# Shaping a minibinder against the conjugal transfer protein TraA

The surface of TraA that our binder covers is mostly helical. Toward one side, a phenylalanine and a tryptophan sit among small residues and arginines. Toward the other, valine, isoleucine and leucine form a nonpolar patch beside a short loop. The binder, a 94-residue miniprotein, lays its second helix across this surface and brings its strands up to the edge.

Our target, from Alphaproteobacteria, may be just one domain of TraA: MRELTDSRKAFEEVRPFGWRDAEAAYAKNPALPAEAASGRVQRAITALQLETEIRTDRADLGKRADRFIDNWKKLEAKSLAQYQGSDIGGYRATRRTMGEMAYKLERDPQLKSVLANRKAALGIAMDSQRSIGRELCFKHGIDYGIGRGIGIGM

Here is the starting binder: MSKKKKKDDDDDDDDDDDKKKKKRLELLMMIIAYLSEIYGEYQANAKNGEPLSPKMQKLYDLLFVEDKNGNLSLNKKYQGKPEEVLDIIMEILQ

Backbone model:
Amino acid sequence: MRELTDSRKAFEEVRPFGWRDAEAAYAKNPALPAEAASGRVQRAITALQLETEIRTDRADLGKRADRFIDNWKKLEAKSLAQYQGSDIGGYRATRRTMGEMAYKLERDPQLKSVLANRKAALGIAMDSQRSIGRELCFKHGIDYGIGRGIGIGM
Amino acid sequence: MSKKKKKDDDDDDDDDDDKKKKKRLELLMMIIAYLSEIYGEYQANAKNGEPLSPKMQKLYDLLFVEDKNGNLSLNKKYQGKPEEVLDIIMEILQ
């Protein structure tokens, strides 16, 4: 005979955040346990699935911000090494890639919002007057070609 | 107005009732999380035109009933019996 604690551990191995998501669903919908006990499970299932999607979307956005910062720093270092090594063609190609990243960032309001709290990781002053993508280009002397019409840098 | 409410509560009974309510809530939360996983796999596979795994299909068929409006309910055999639902889930998923 298994204890309830053993069943909870087995569940958490399958869904590591499932208990947290269930708690959030019930906190927002306090009638759900009584409905589920009576056999009406649809609302509880839907509410739990929504909480999982909310948490997953927020975690995914954080990972996208981490990837942007890491990729930017790698390109920054690469362009410096290319310049110091007189690889002018590579230097220009790397800077073009950086400009394209900044342009795409400016068209992604969710990622911009998360990165606005992490400007120090990108070497940008928190009180900058420019938006993040434009400030990144300004810092590195990269031509932000947003005025050229169709998705410049795409 | 001569009727007085008895004030001597049994503290052990009150504590036991609270523990039973908490355990029942935790059990219901765990069951709904499992049911959501089963139904989520059903939804995903229906969208892709693929069948459920044998274990998930068995769980779906045992536990769920769709009403005439397409609303999902727990099989009446298991309503109000969350311990039995958990036992079946754990037995089949072994």

Every structure and effect on binding here is a model's prediction, presumably a reasonable guess, and none has been measured. We compare each mutant with the parent sequence, meaning the best design so far.

## The interface helix and its neighboring strands

We begin with isoleucine in place of the binder's Phe64 and methionine in place of its Leu74. Phe64 rests on the target's Val41 and Ile45, while Leu74 lies against target Gly39 and forms a backbone hydrogen bond with it. Affinity is expected to stay about the same. Both replacements remain nonpolar, but the mutant's placement is too uncertain for us to describe its contacts.

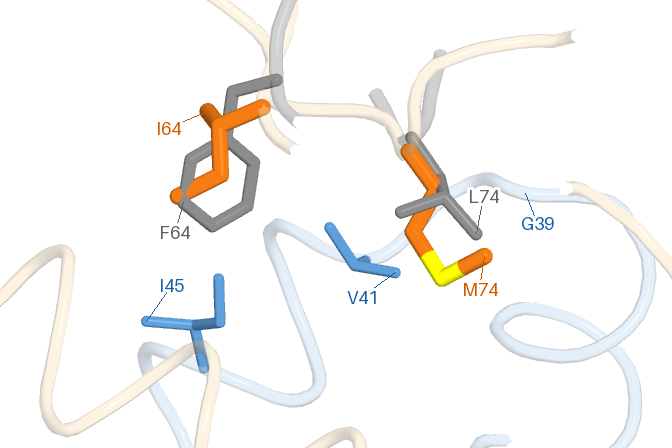
Isoleucine in place of Phe64 and methionine in place of Leu74 near target Gly39, Val41 and Ile45, with old side chains gray, new ones orange and target residues blue. Here and below, any dashes link polar atoms that lie close in one sampled model; the text goes by what most predictions agree on, which may be fewer bonds.

On the interface helix, we put aspartate in place of Glu26, which touches target Trp19, and glutamate in place of Leu28, which meets target Pro33 and Ala37. The pair is expected to enhance affinity, so it becomes the parent sequence. Asp26 stays against Trp19, but Glu28 only grazes Ala37. Elsewhere, binder Ile32 loses target Ala36, and binder Gln79 loses target Ser38. These contacts don't explain the gain, and we can't assign it to either mutation.

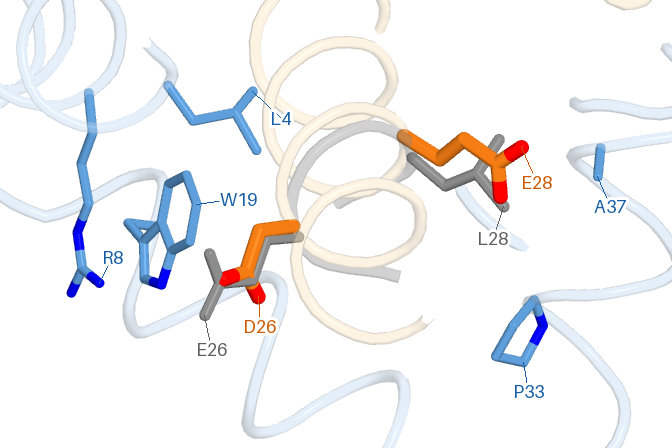
Aspartate in place of Glu26 and glutamate in place of Leu28, with target Trp19, Pro33 and Ala37.

Farther along, the binder's Tyr39 leans on target Ile45, and its Glu41 forms a salt bridge with target Arg15. We try leucine in place of Tyr39 and valine in place of Glu41. This is expected to reduce affinity sharply, and the model finds no reliable placement. Valine cannot pair with arginine's charge, and leucine has less reach than tyrosine, so either could be responsible.

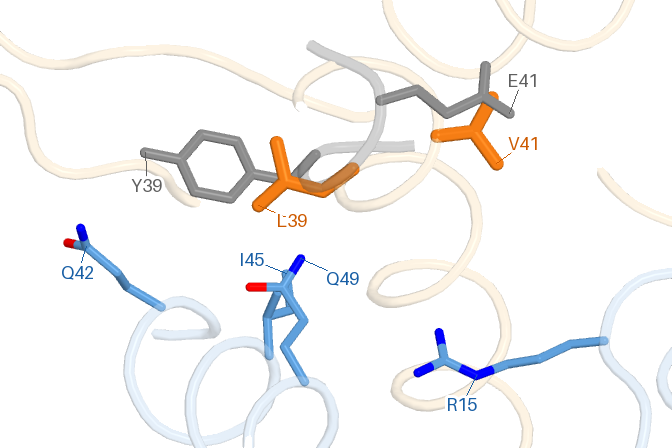
Leucine in place of Tyr39 and valine in place of Glu41, with target Arg15 and Ile45.

Now consider isoleucine in place of Met30, a helix residue that touches the target's Ser7, Arg8, Phe11 and Trp19. We expect little change in affinity, and the parent sequence stands. Ile30 lets go of Phe11 but holds the others, which suggests some latitude in the shape of this nonpolar side chain.

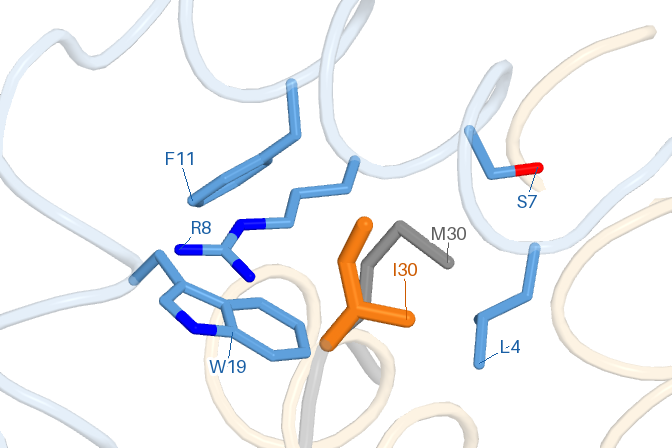
Isoleucine in place of Met30, among target Ser7, Arg8, Phe11 and Trp19.

Our next mutant has phenylalanine in place of Ile32, which sits against target Val41 and Ala44, and asparagine in place of Leu74, the neighbor of target Gly39. Together they are expected to reduce affinity. With no dependable structure, we can only speculate that the ring crowds the helix or that the polar amide suits position 74 poorly.

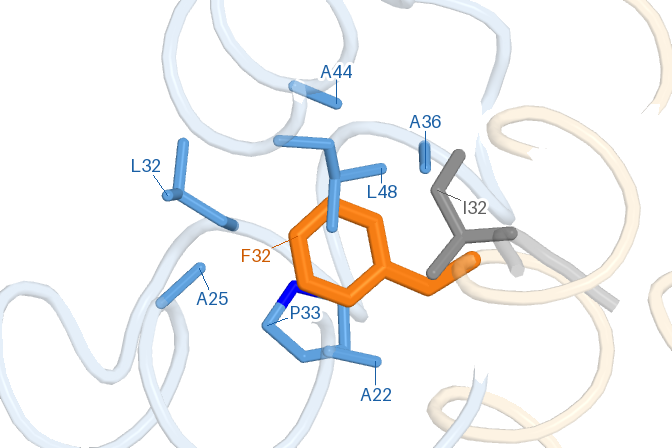
Phenylalanine in place of Ile32, with target Ala36, Ala44 and Leu48 among the surrounding residues.

What about phenylalanine in place of Leu74 alone, at that same backbone contact with target Gly39? A large reduction in affinity is expected. The binder's position is again uncertain, but here only one mutation is involved. Being nonpolar is apparently not enough, and a rigid ring may be too bulky beside the target's loop.

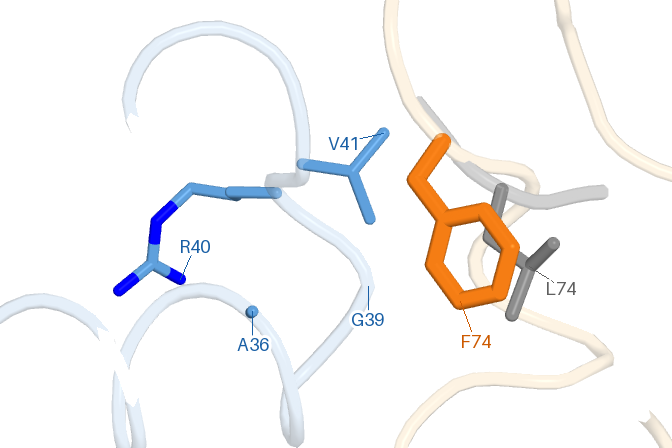
Phenylalanine in place of Leu74, overlaid on the parent sequence's pose beside target Gly39, Arg40 and Val41.

On the same strand, Leu72 lies against target Gln42 and hydrogen-bonds to it through its own backbone. Threonine in place of Leu72 is expected to reduce affinity steeply, and it leaves the model unsure where the binder sits. Threonine is both shorter and more polar, and either property might unsettle the strand.

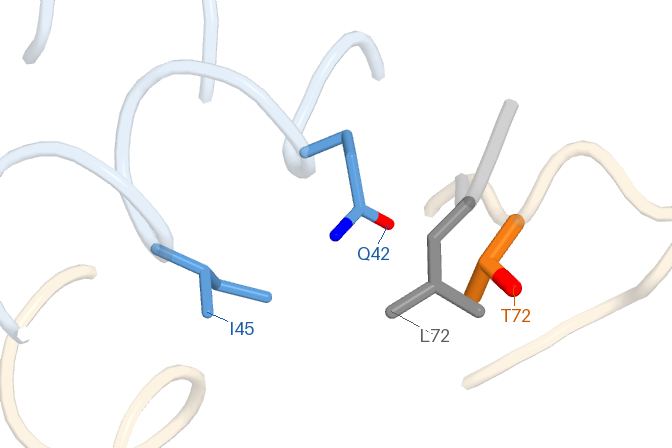
Threonine in place of Leu72, near target Gln42 and Ile45.

## The helix opposite Phe11 and Trp19

Back on the helix, we put leucine in place of Ala33, whose methyl group touches only target Phe11. This mutation is expected to enhance affinity greatly, and we carry it into the parent sequence. Leu33 keeps Phe11 and also reaches the target's Gly18, Trp19, Ala22 and Leu48. The likely reason is that small glycine and alanine leave a hollow between larger nonpolar residues, and leucine fills it.

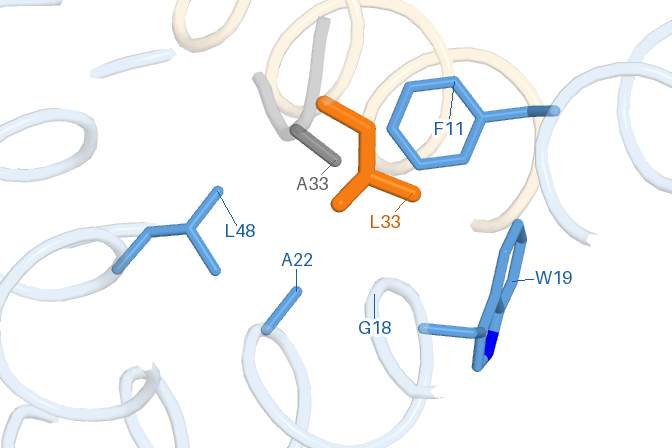
Leucine in place of Ala33, among target Phe11, Gly18, Trp19, Ala22 and Leu48.

Next comes proline in place of Leu33, in that pocket, with threonine in place of Leu74, beside target Gly39. We expect this mutant to reduce affinity severely. Of the pocket residues, the proline retains only Trp19 and Leu48, and binder Asp26 and Met29 also lose Trp19. Thr74 keeps the backbone bond and touches target Val41. Proline lacks the amide hydrogen a helix needs, so distortion is plausible, though threonine may contribute too.

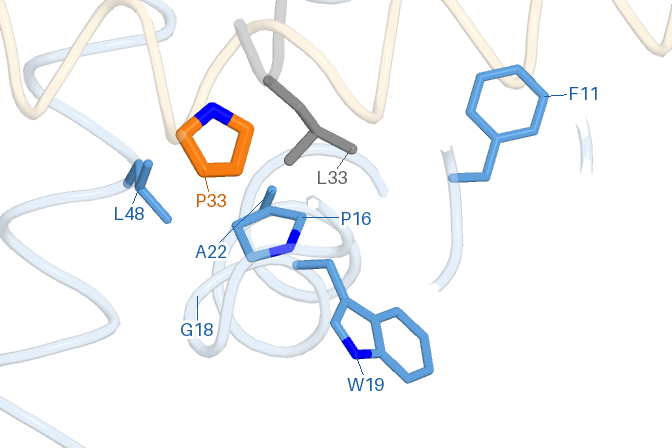
Proline in place of Leu33, with target Phe11, Gly18, Trp19, Ala22 and Leu48.

Another mutant pairs threonine in place of the pocket's Leu33 with methionine in place of Tyr39, the residue on target Ile45. This combination is expected to reduce affinity. Met39 still meets Ile45, but Thr33 reaches only Phe11 and Gly18, and binder Leu72 loses its packing and a backbone bond with target Gln42. An underfilled pocket would fit, although we can't separate the two mutations.

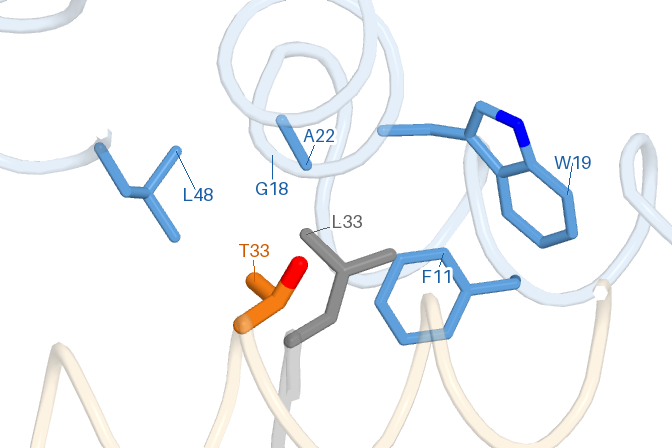
Threonine in place of Leu33, facing target Phe11, Gly18, Trp19, Ala22 and Leu48.

## Around the rim of the interface

Near the target's amino terminus, binder Leu27 touches target Leu4, and Leu86, on the binder's fourth helix, touches target Ser7. With methionine in place of Leu27 and asparagine in place of Leu86, expected affinity is essentially unchanged, so we keep the parent sequence. Met27 preserves its contact, and Asn86 hydrogen-bonds to Ser7, perhaps making up for the lost packing.

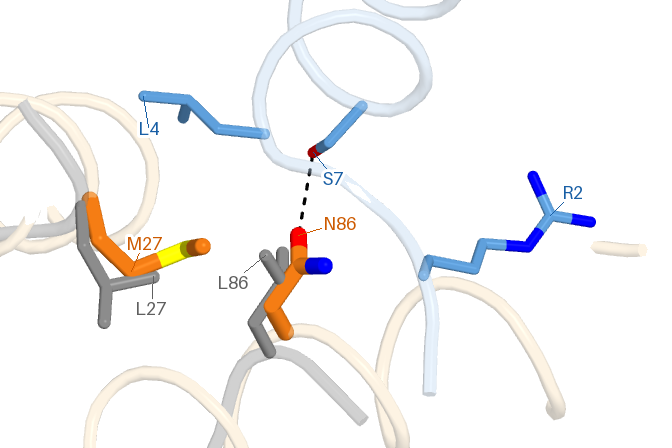
Methionine in place of Leu27 and asparagine in place of Leu86, beside target Leu4 and Ser7.

The binder's Tyr34 rests against target Phe11, and its Gln43 hydrogen-bonds to target Gln49. Arginine in place of Tyr34, with histidine in place of Gln43, is expected to reduce affinity substantially. Arg34 still touches Phe11, but His43 finds no lasting partner. The cost could come from the missing hydrogen bond, the lost aromatic ring, or a positive charge near target Arg15.

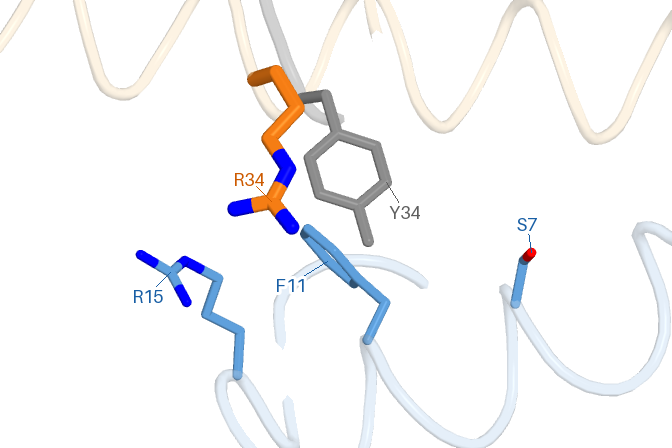
Arginine in place of Tyr34, near target Ser7, Phe11 and Arg15.

We now take glutamine in place of Leu74, at target Gly39, and threonine in place of Leu86, at target Ser7. Here the expected reduction in affinity is large. Gln74 preserves both the backbone bond and the contact with Gly39, while Thr86 has no consistent hold on the target. That small change hardly explains the drop; perhaps these leucines also support the binder's own fold.

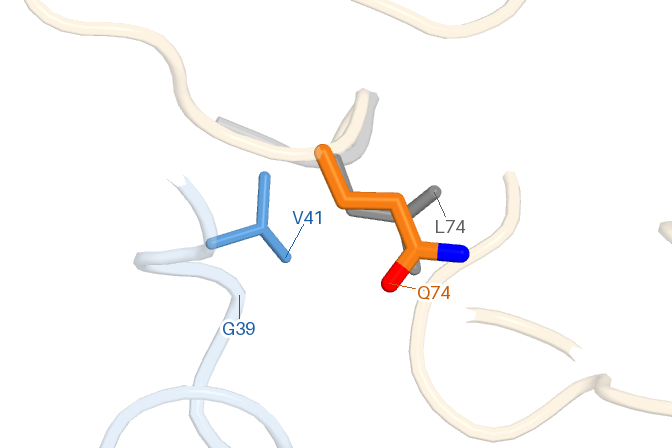
Glutamine in place of Leu74, beside target Gly39 and Val41.

Then we have tryptophan in place of Phe64, over target Val41 and Ile45, and serine in place of Gln79, a loop residue touching target Gly39. The two are expected to reduce affinity markedly. Trp64 keeps both partners, and Ser79 merely brushes target Ser38. Binder Leu72 loses its packing and a backbone bond with target Gln42, so the larger ring may be displacing the neighboring strand, though the serine could matter as well.

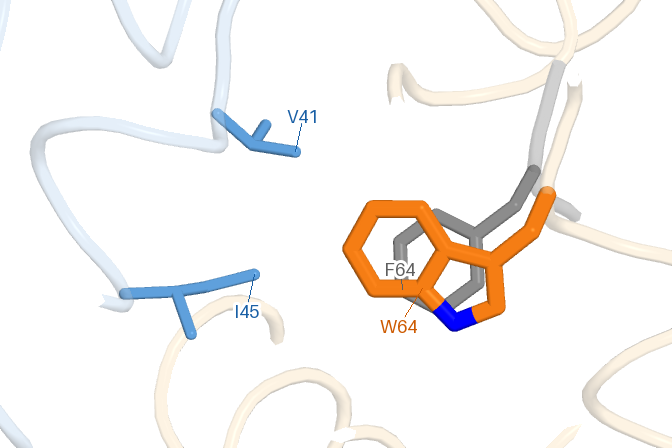
Tryptophan in place of Phe64, against target Val41 and Ile45.

Returning to the leucines on target Leu4 and Ser7, we put valine in place of Leu27 and serine in place of Leu86. This mutant is expected to reduce affinity. Val27 still reaches Leu4, but Ser86 makes no steady contact. Both side chains may be too short to cover this edge as leucine does, or as methionine and asparagine can.

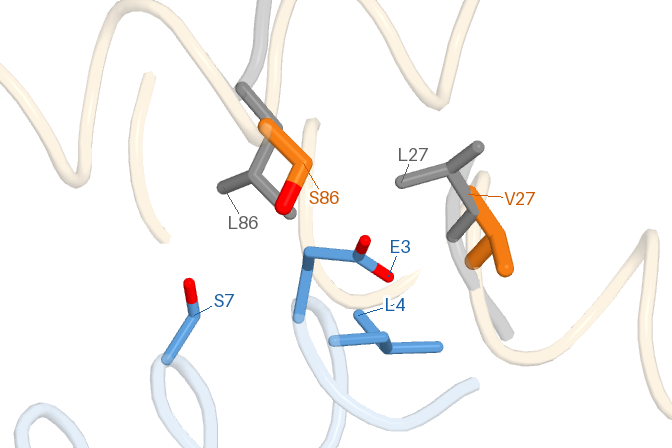
Valine in place of Leu27 and serine in place of Leu86, near target Glu3, Leu4 and Ser7.

## From Trp19 across to Gln42

In the parent sequence, Asp26 touches target Trp19, and Met30 spans the target's Leu4, Ser7, Arg8, Phe11 and Trp19. We try phenylalanine in place of Asp26 and leucine in place of Met30. Affinity is expected to hold roughly level, and neither is adopted from this mutant. Phe26 adds the target's Met1, Leu4, Thr5 and Arg8, while Leu30 gives up Leu4 and Phe11. A wider footprint, then, need not improve predicted binding.

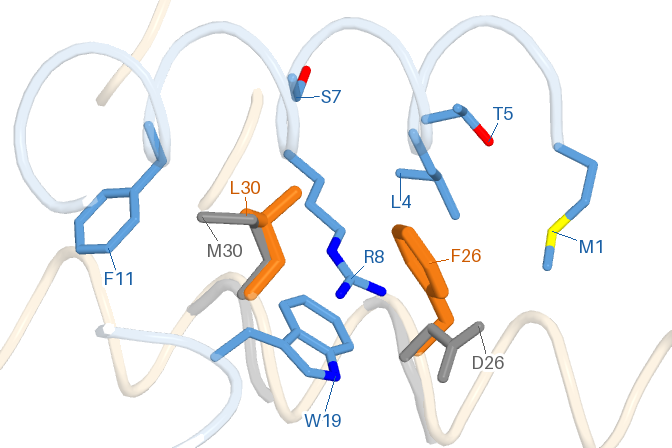
Phenylalanine in place of Asp26 and leucine in place of Met30, with target Leu4, Arg8, Phe11 and Trp19.

Leucine in place of Met30, at that same site, now comes with isoleucine in place of Met90, a fourth-helix residue that just skims target Ser7. This pairing is expected to enhance affinity, and both mutations enter the parent sequence. Leu30 loses Leu4 but this time retains Phe11, and Ile90 remains marginal. Less flexible side chains might steady the binder, but the contacts give no clear explanation, and neither mutation is tested alone.

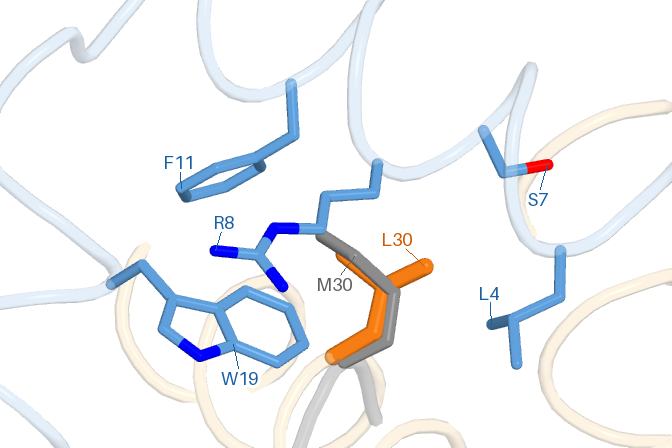
Leucine in place of Met30, with target Leu4, Ser7, Arg8, Phe11 and Trp19.

On the strand, Leu72 now forms backbone hydrogen bonds with target Val41 and Gln42 and nestles against Gln42. Valine in place of Leu72 is expected to leave affinity about where it is, so leucine stays. Val72 loses the backbone-to-backbone bonds but keeps its packing and another hydrogen bond to Gln42. Valine resembles threonine in shape, which points to polarity as threonine's problem, although the parent sequences differ.

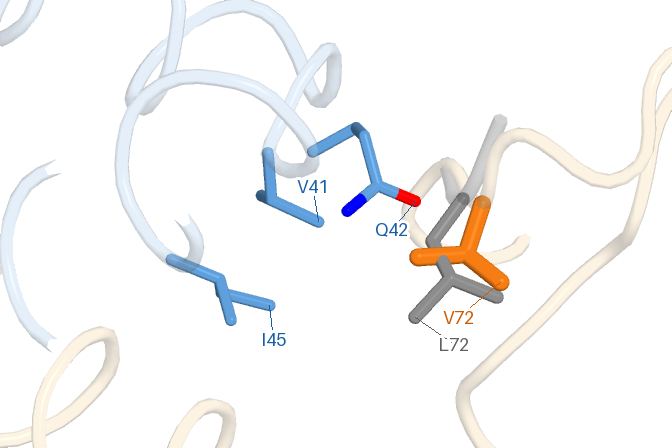
Valine in place of Leu72, beside target Val41, Gln42 and Ile45.

## What this surface asks of a binder

The best design overall carries Asp26, Glu28, Leu30, Leu33 and Ile90. Its interface is confidently modelled, and it is expected to have much greater affinity than the starting binder.

Its sequence is: MSKKKKKDDDDDDDDDDDKKKKKRLDLEMLIILYLSEIYGEYQANAKNGEPLSPKMQKLYDLLFVEDKNGNLSLNKKYQGKPEEVLDIIIEILQ

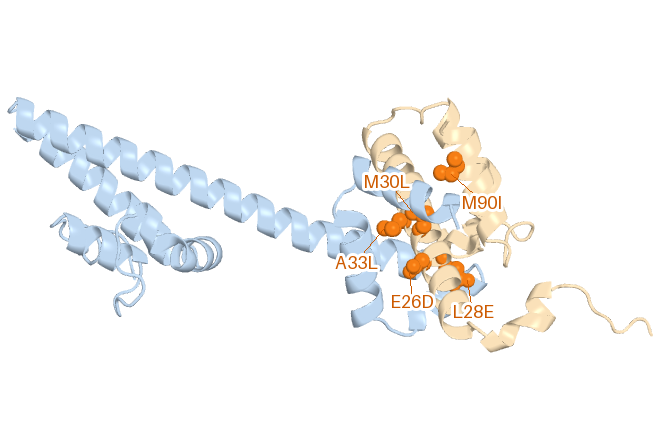
The final complex, with the target pale blue, the binder pale orange and the side chains that differ from the start as orange spheres.

Above all, the predictions favor leucine at binder position 33, filling the pocket formed by the target's Phe11, Gly18, Trp19, Ala22 and Leu48. Around it they favor nonpolar helix residues: Met29 and Leu30 on target Trp19, Leu27 on target Leu4, and Ile32 on the target's Val41 patch. They also favor keeping binder Tyr34 on Phe11, and Tyr39 and Phe64 on Ile45, though these are only changed in pairs. The final model's polar links include binder Glu37 to target Arg15 and binder Gln43 to target Gln49.

Along the strand, the predictions favor aliphatic side chains, leucine or valine at 72 and leucine or perhaps methionine at 74, with the backbone bonded to target Gln42 and Gly39. The clearest things to avoid are threonine at 72 and phenylalanine at 74. Paired mutations also caution against proline or threonine at 33, polar residues at 74, larger side chains at 32 and 64, short ones at 86, and removing the charge of binder Glu41.